Side-chain replacements in a minibinder for the acetolactate synthase small subunit

The target is the acetolactate synthase small subunit from Eubacteriales.

Target sequence: MKKFTIDLFVNNRFGVLNRITGLYCKRAYNIESIQAGPTEIPGCTKIEIVSTGDDYMRTQVISQLEKLYDVRKVELLSEMDGE

Starting binder sequence: SSFNLKAWLPLVVYMLEQAVKEPDTPEENKEAEKEAKETKKIAEDMIKKAEKKGDKEDAKFLKKILNDLELAANAFGKGDREEVLKILKEMKKS

A model of the two together, with the target as the first chain:
Amino acid sequence: MKKFTIDLFVNNRFGVLNRITGLYCKRAYNIESIQAGPTEIPGCTKIEIVSTGDDYMRTQVISQLEKLYDVRKVELLSEMDGE
Amino acid sequence: SSFNLKAWLPLVVYMLEQAVKEPDTPEENKEAEKEAKETKKIAEDMIKKAEKKGDKEDAKFLKKILNDLELAANAFGKGDREEVLKILKEMKKS
Repeated sequence: MKKFTIDLFVNNRFGVLNRITGLYCKRAYNIESIQAGPTEIPGCTKIEIVSTGDDYMRTQVISQLEKLYDVRKVELLSEMDGE
Repeated sequence: SSFNLKAWLPLVVYMLEQAVKEPDTPEENKEAEKEAKETKKIAEDMIKKAEKKGDKEDAKFLKKILNDLELAANAFGKGDREEVLKILKEMKKS
């Protein structure tokens, strides 16, 4: 189990946050922290999610997020030992 | 456990703030109403999970958010953005 950080770059639309949080809730994915804020790219919001999980969960959540409407890009920033 | 409620409230507030910034048209108001109702359904699922775990404080917190989402959805449906701003103000006090 490792702590990992994902950045999502999404269209600045009302419903995209709803779809992301709904996905995590429905699949019981762990969220240690989540925050949203503006980017330097017009119309683009960055959502940063810190979770703890294994390699399978990490790969699966990235794949699922990339398929959501209004999600432009998903980046894995880092993996950290859960210390 | 699996979802951080303290992180969720600021996201709900952020969503409502972004919706108020959209053009004030019947089409955008109807979409915002729809999205707030979908967020309300997520809160309902979270309440069920909190009640199963016996987490009365989480369930109470979520029920307040659910009520605020219902009020915001109704206000958007009426095109009453001033009322949405009042609801946002109250949500930020928690």

Every structure and binding effect described here is a computational prediction, not a measurement.

1. Q18M and E38W together do essentially nothing to predicted binding, relative to the starting design. In the binder's first helix, methionine still touches target N12 but gives up glutamine's hydrogen bond to it. In the second helix, tryptophan rests against target N18, which glutamate only grazed. The changes may offset each other. Only improvements are carried forward, so both are dropped.

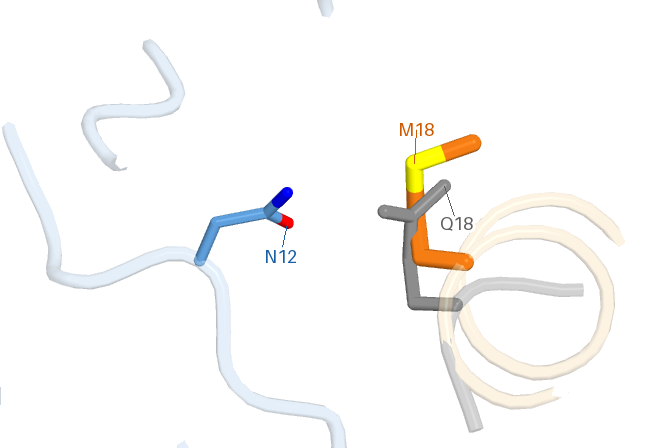
Q18M beside target N12, with the old side chain in gray, the new one in orange and the target in blue. The close-ups each come from a single predicted structure, whose polar contacts are dashed; a bond that most other predictions lack is treated as absent in the text.

2. E35N is likely neutral for binding. In the second helix, the shorter, uncharged asparagine lies against target F14 and G15 as glutamate did, suggesting that the charge is dispensable. Binder N4 and Q18 lose hydrogen bonds at no evident net cost.

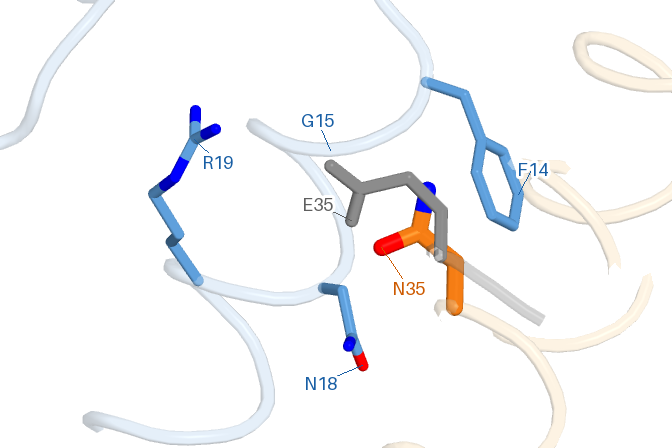
E35N with target F14, G15, N18 and R19.

3. For E31K, the computed result is parity with the starting design. This second-helix glutamate had no lasting contact, whereas lysine puts a positive charge near the positive target R13. New contacts elsewhere, including a backbone hydrogen bond between binder N4 and target I31, may balance any repulsion.

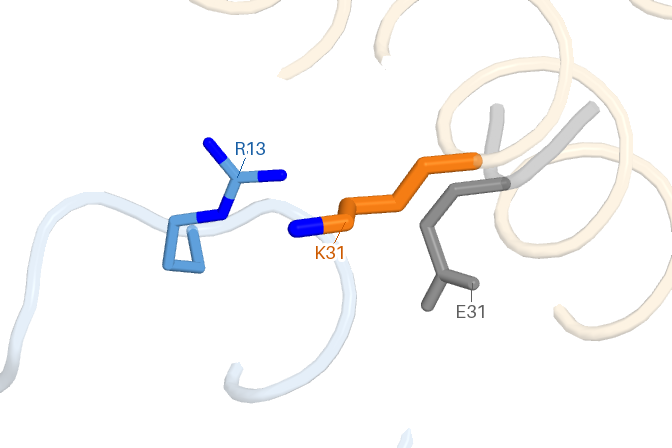
E31K with target R13.

4. The complex bearing L11K and E28D is predicted to be far looser than the starting one. Binder L11, in the first helix, lay against target strand residues I34, Q35 and A36, while binder E28, in the second, formed a salt bridge with target R13. The variant cannot be placed reliably on the target. Burying a charge on a largely nonpolar patch or shortening the acid's reach could be responsible.

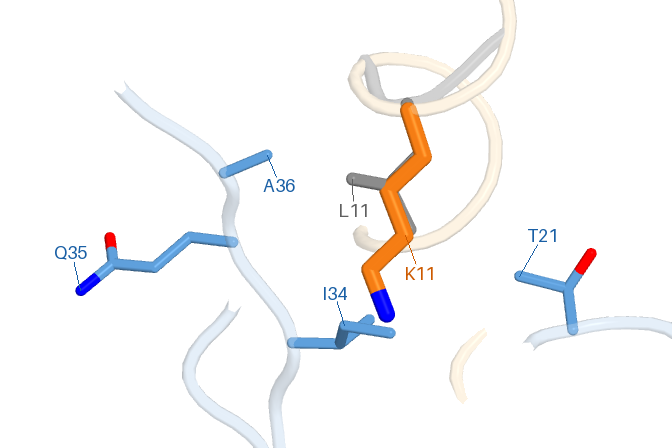
L11K laid onto the earlier design's pose, with target T21, I34, Q35 and A36.

5. Carrying F3I and A19L, the modelled complex appears as stable as the starting one. In the binder's N-terminal loop, isoleucine keeps phenylalanine's contact with target I31 but loses target T21. In the first helix, leucine reaches target F14, where alanine had no regular partner. Packing gained at one site may repay packing lost at the other.

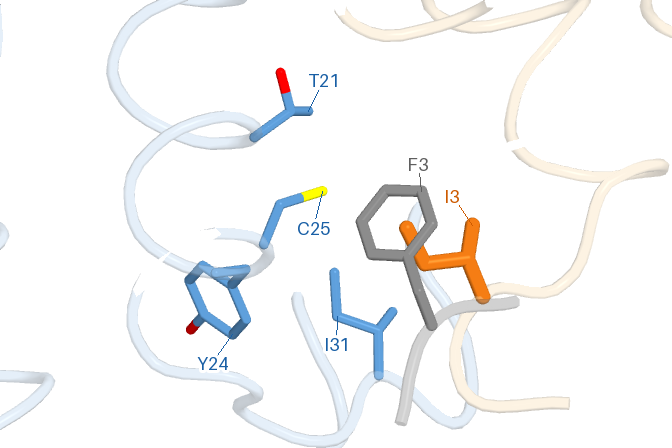
F3I with target T21, Y24, C25 and I31.

6. Y14F and A36Q together reduce predicted binding. Binder Y14, in the first helix, rested on target A36 and T45, while the second-helix alanine only brushed target F14. The variant's position is too uncertain to assign new contacts. Either removing the tyrosine hydroxyl or crowding a larger polar group beside the target's ring might explain the loss.

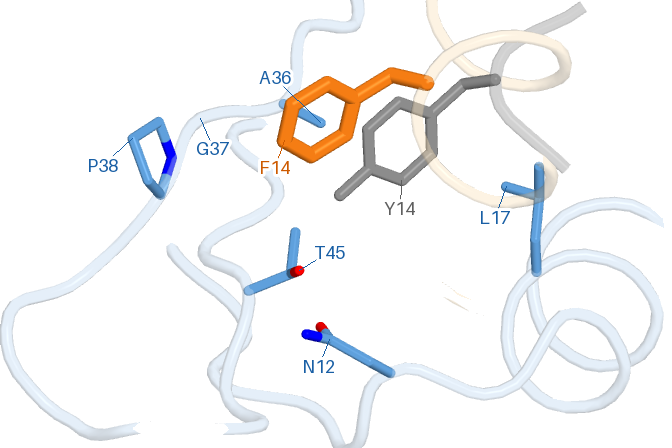
Y14F with target N12, L17, A36, G37, P38 and T45.

7. A19W is likely neutral for binding in the model. The large ring extends from the first helix to target R13 and F14, but binder Q18 loses its hydrogen bond to target N12. As with leucine in step 5, added contact from this position brings no net benefit.

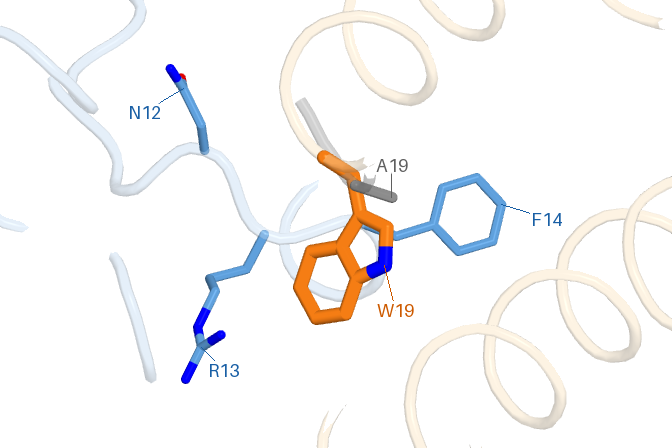
A19W with target N12, R13 and F14, the old binder laid onto the new pose.

8. For A7G with W8F, predicted binding is level with the starting design. In the first helix, glycine only skims the target, as alanine did, and phenylalanine loses tryptophan's contact with target T21. The salt bridge from binder E28 to target R13 also disappears. The contacts do not explain why these losses are tolerated.

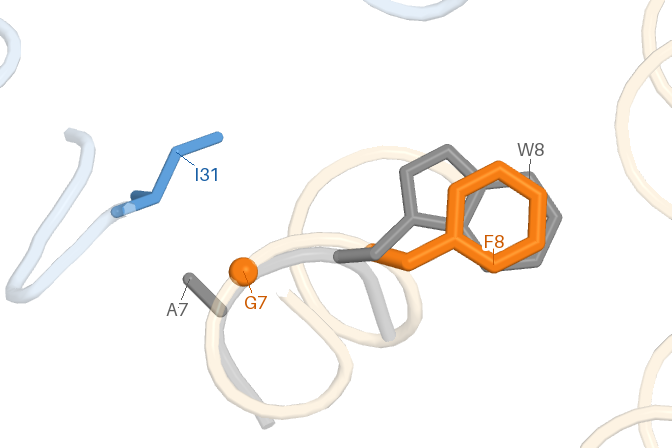
A7G and W8F with target I31, the old binder laid onto the new pose.

9. The complex bearing M15F is predicted to be far tighter than the starting one. Methionine, in the first helix, touched target F14 and L17. Phenylalanine keeps both and also reaches target R13, V16, T45 and I47. Its broad, rigid ring probably fills a mostly hydrophobic pocket between the target's helix and strands better than the slender, flexible methionine. M15F is carried forward in the best design so far.

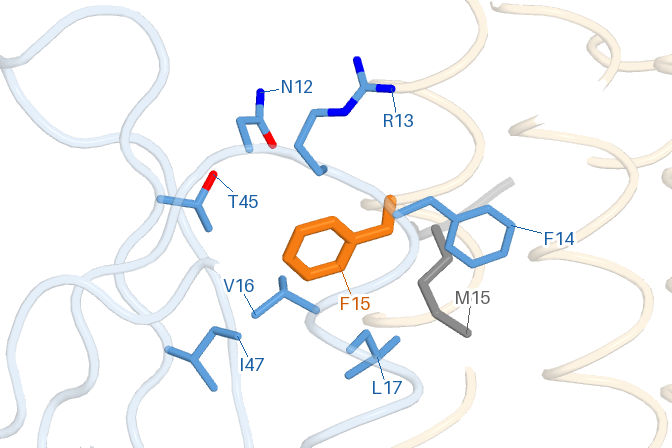
M15F with target N12, R13, F14, V16, L17, T45 and I47.

10. Carrying L11A, the modelled complex appears more stable than with the best design so far. Alanine keeps leucine's contact with target L17 but releases target I34, Q35 and A36. Meanwhile, binder W8 gains a hydrogen bond to target T21, and binder Y14 reaches target P38. A small side chain may let the first helix settle more snugly, which would also fit the loss seen with the long, charged lysine in step 4. L11A is kept.

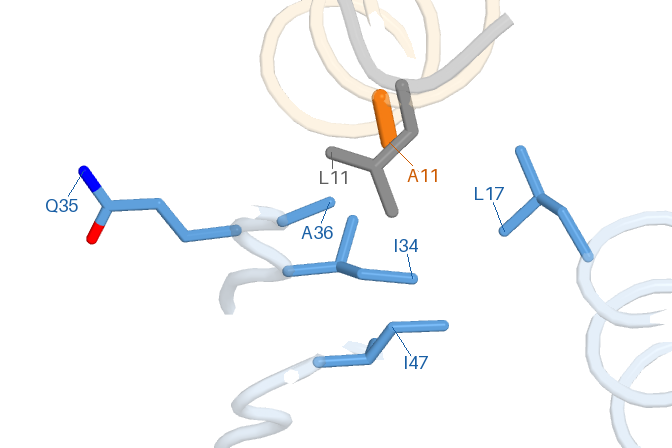
L11A with target L17, I34, Q35, A36 and I47.

11. N4S and Y14W together greatly reduce predicted binding relative to the best design so far. Binder N4, in the N-terminal loop, hydrogen bonded to the backbone of target I31 and E32, which serine scarcely reaches. Tryptophan retains tyrosine's contacts and adds a hydrogen bond to target T45, but bonds to target T21 and N18 are lost elsewhere. This step alone cannot apportion the damage.

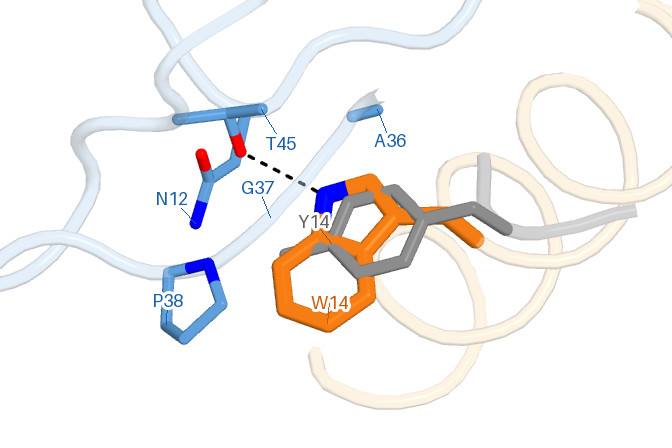
Y14W in the variant also carrying N4S, with target N12, A36, G37, P38 and T45.

12. Y14W alone is predicted to be detrimental to binding. Both rings cover target A36, G37, P38 and T45, so the contacts offer no explanation, although tyrosine may simply match this surface's shape better. The loss is smaller than in step 11, suggesting that N4S does additional harm there, perhaps by loosening the loop.

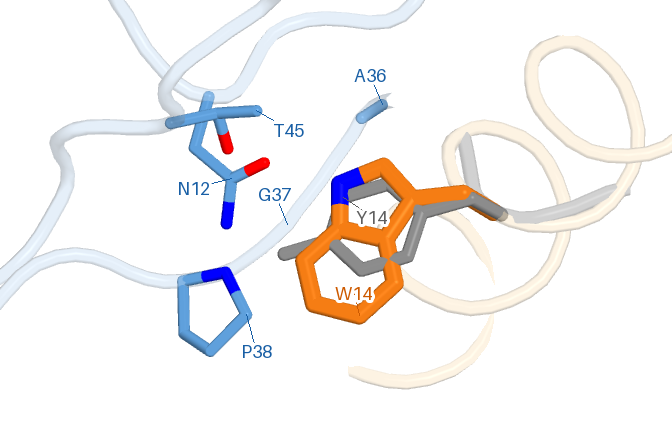
Y14W with target N12, A36, G37, P38 and T45.

13. For W8I with E35N, the computed result is parity with the best design so far. Isoleucine cannot donate tryptophan's hydrogen bond to target T21, but still touches that residue and adds target I34. Asparagine preserves the hydrogen bonds that glutamate now makes to target N18, while losing target G15. Binder N4 loses its bonds to the target's backbone and binder A7 gains one with target I34, possibly an even exchange.

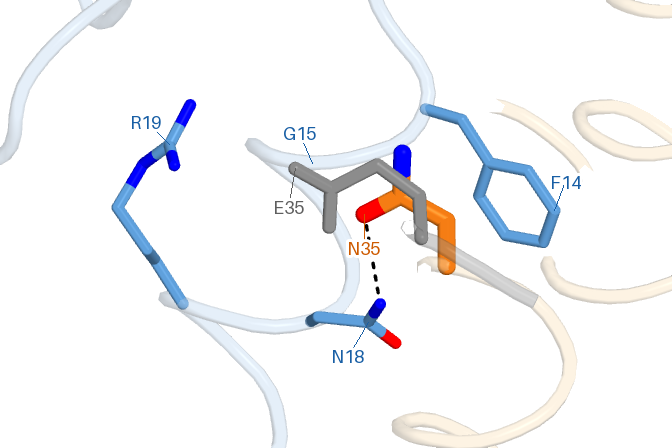
E35N with target F14, G15, N18 and R19.

14. The complex bearing Q18N is expected to be about as tight as with the best design so far. The shorter first-helix amide still touches and hydrogen bonds to target N12, so either length seems adequate.

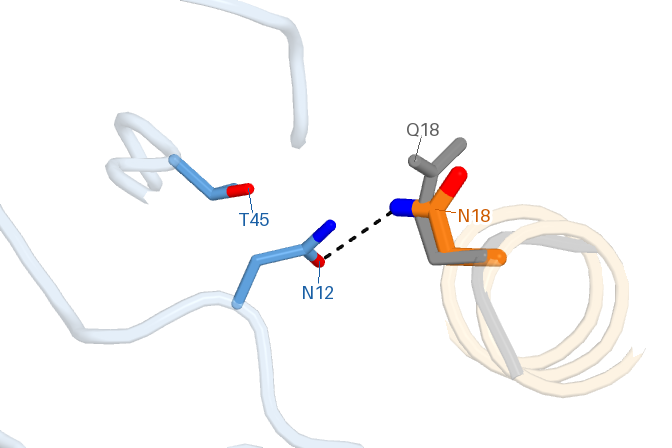
Q18N with target N12 and T45.

15. Carrying V12D, the modelled complex appears far less stable than with the best design so far. Binder V12, in the first helix, sat against target L17, and no dependable arrangement emerges for the variant. Aspartate probably pays heavily for shedding water beside a hydrophobic residue, and may also weaken the helix.

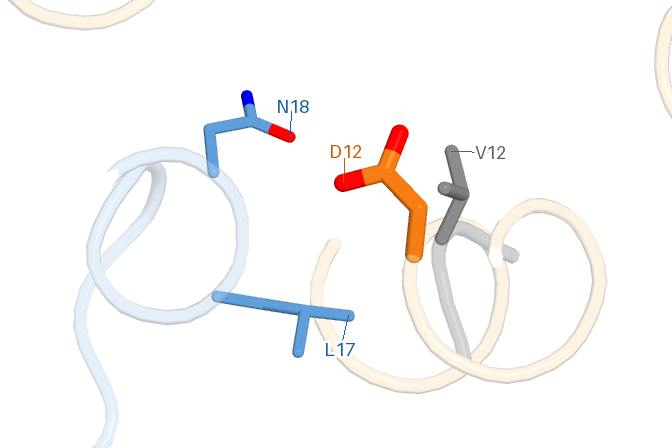
V12D with target L17 and N18.

16. F3I and E35N together improve predicted binding over the best design so far. Isoleucine holds target I31 but gives up target T21 and C25. Asparagine retains target F14 and a backbone hydrogen bond with target N18, while losing its other bond to that residue and its contact with target G15. These thinner contacts do not explain the gain. Both replacements appeared in earlier neutral steps, and neither can be credited alone. Both are kept.

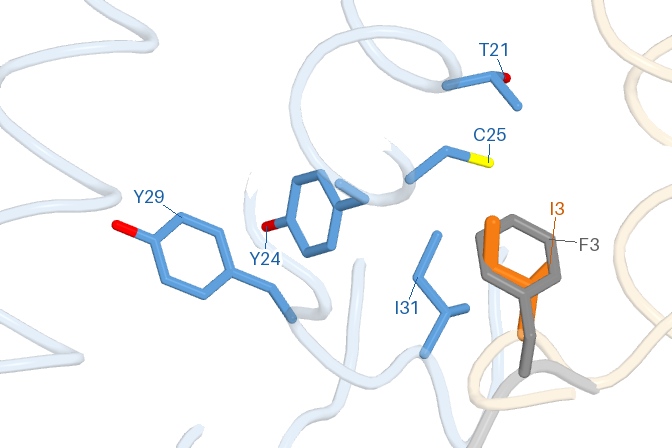
F3I with target T21, Y24, C25, Y29 and I31.

17. W8I with T39A is predicted to be detrimental, relative to the best design so far. Isoleucine loses tryptophan's contact and hydrogen bond with target T21 and only brushes target I34. In the second helix, alanine touches target F14 but forfeits threonine's hydrogen bond to target N18. The tolerance of W8I in step 13 casts suspicion on T39A, but isoleucine made fuller contact there, so either may contribute. Neither is kept.

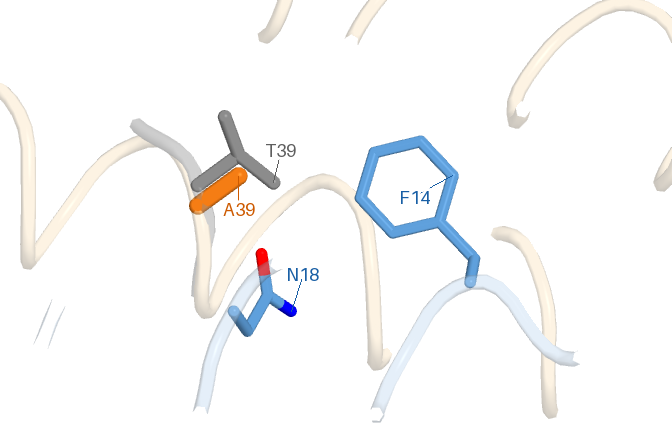
T39A with target F14 and N18.

The best design overall comes from step 16. It carries F3I, L11A, M15F and E35N, has a confidently modelled interface, and is predicted to bind far better than the starting design.

Final binder sequence: SSINLKAWLPAVVYFLEQAVKEPDTPEENKEAEKNAKETKKIAEDMIKKAEKKGDKEDAKFLKKILNDLELAANAFGKGDREEVLKILKEMKKS

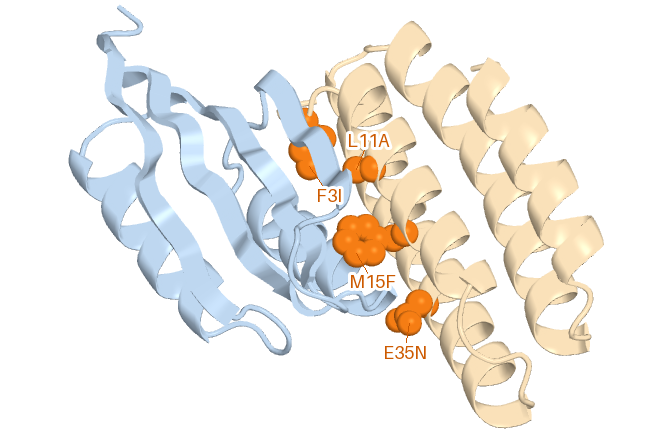
The final complex, with the target in pale blue, the binder in pale orange and side chains that differ from the start as orange spheres.

The predictions favor a first helix fitted to the hydrophobic surface around target L17: phenylalanine at binder position 15, a small alanine at 11 alongside it, a nonpolar valine at 12 and tyrosine at 14. They also favor the pairing of isoleucine at 3 with asparagine at 35. Around this core, binder N4 hydrogen bonds to the target's backbone, binder W8 to target T21 and binder T39 to target N18, while binder E22 and E28 form salt bridges with target R13. These polar contacts seem worth preserving, although none is tested alone and some are lost without penalty. Binder position 18 accepts either amide, and extra bulk at 19 offers no evident gain. The predictions argue against aspartate at 12 and tryptophan at 14 and, less certainly because they come in paired replacements, against lysine at 11 and serine at 4.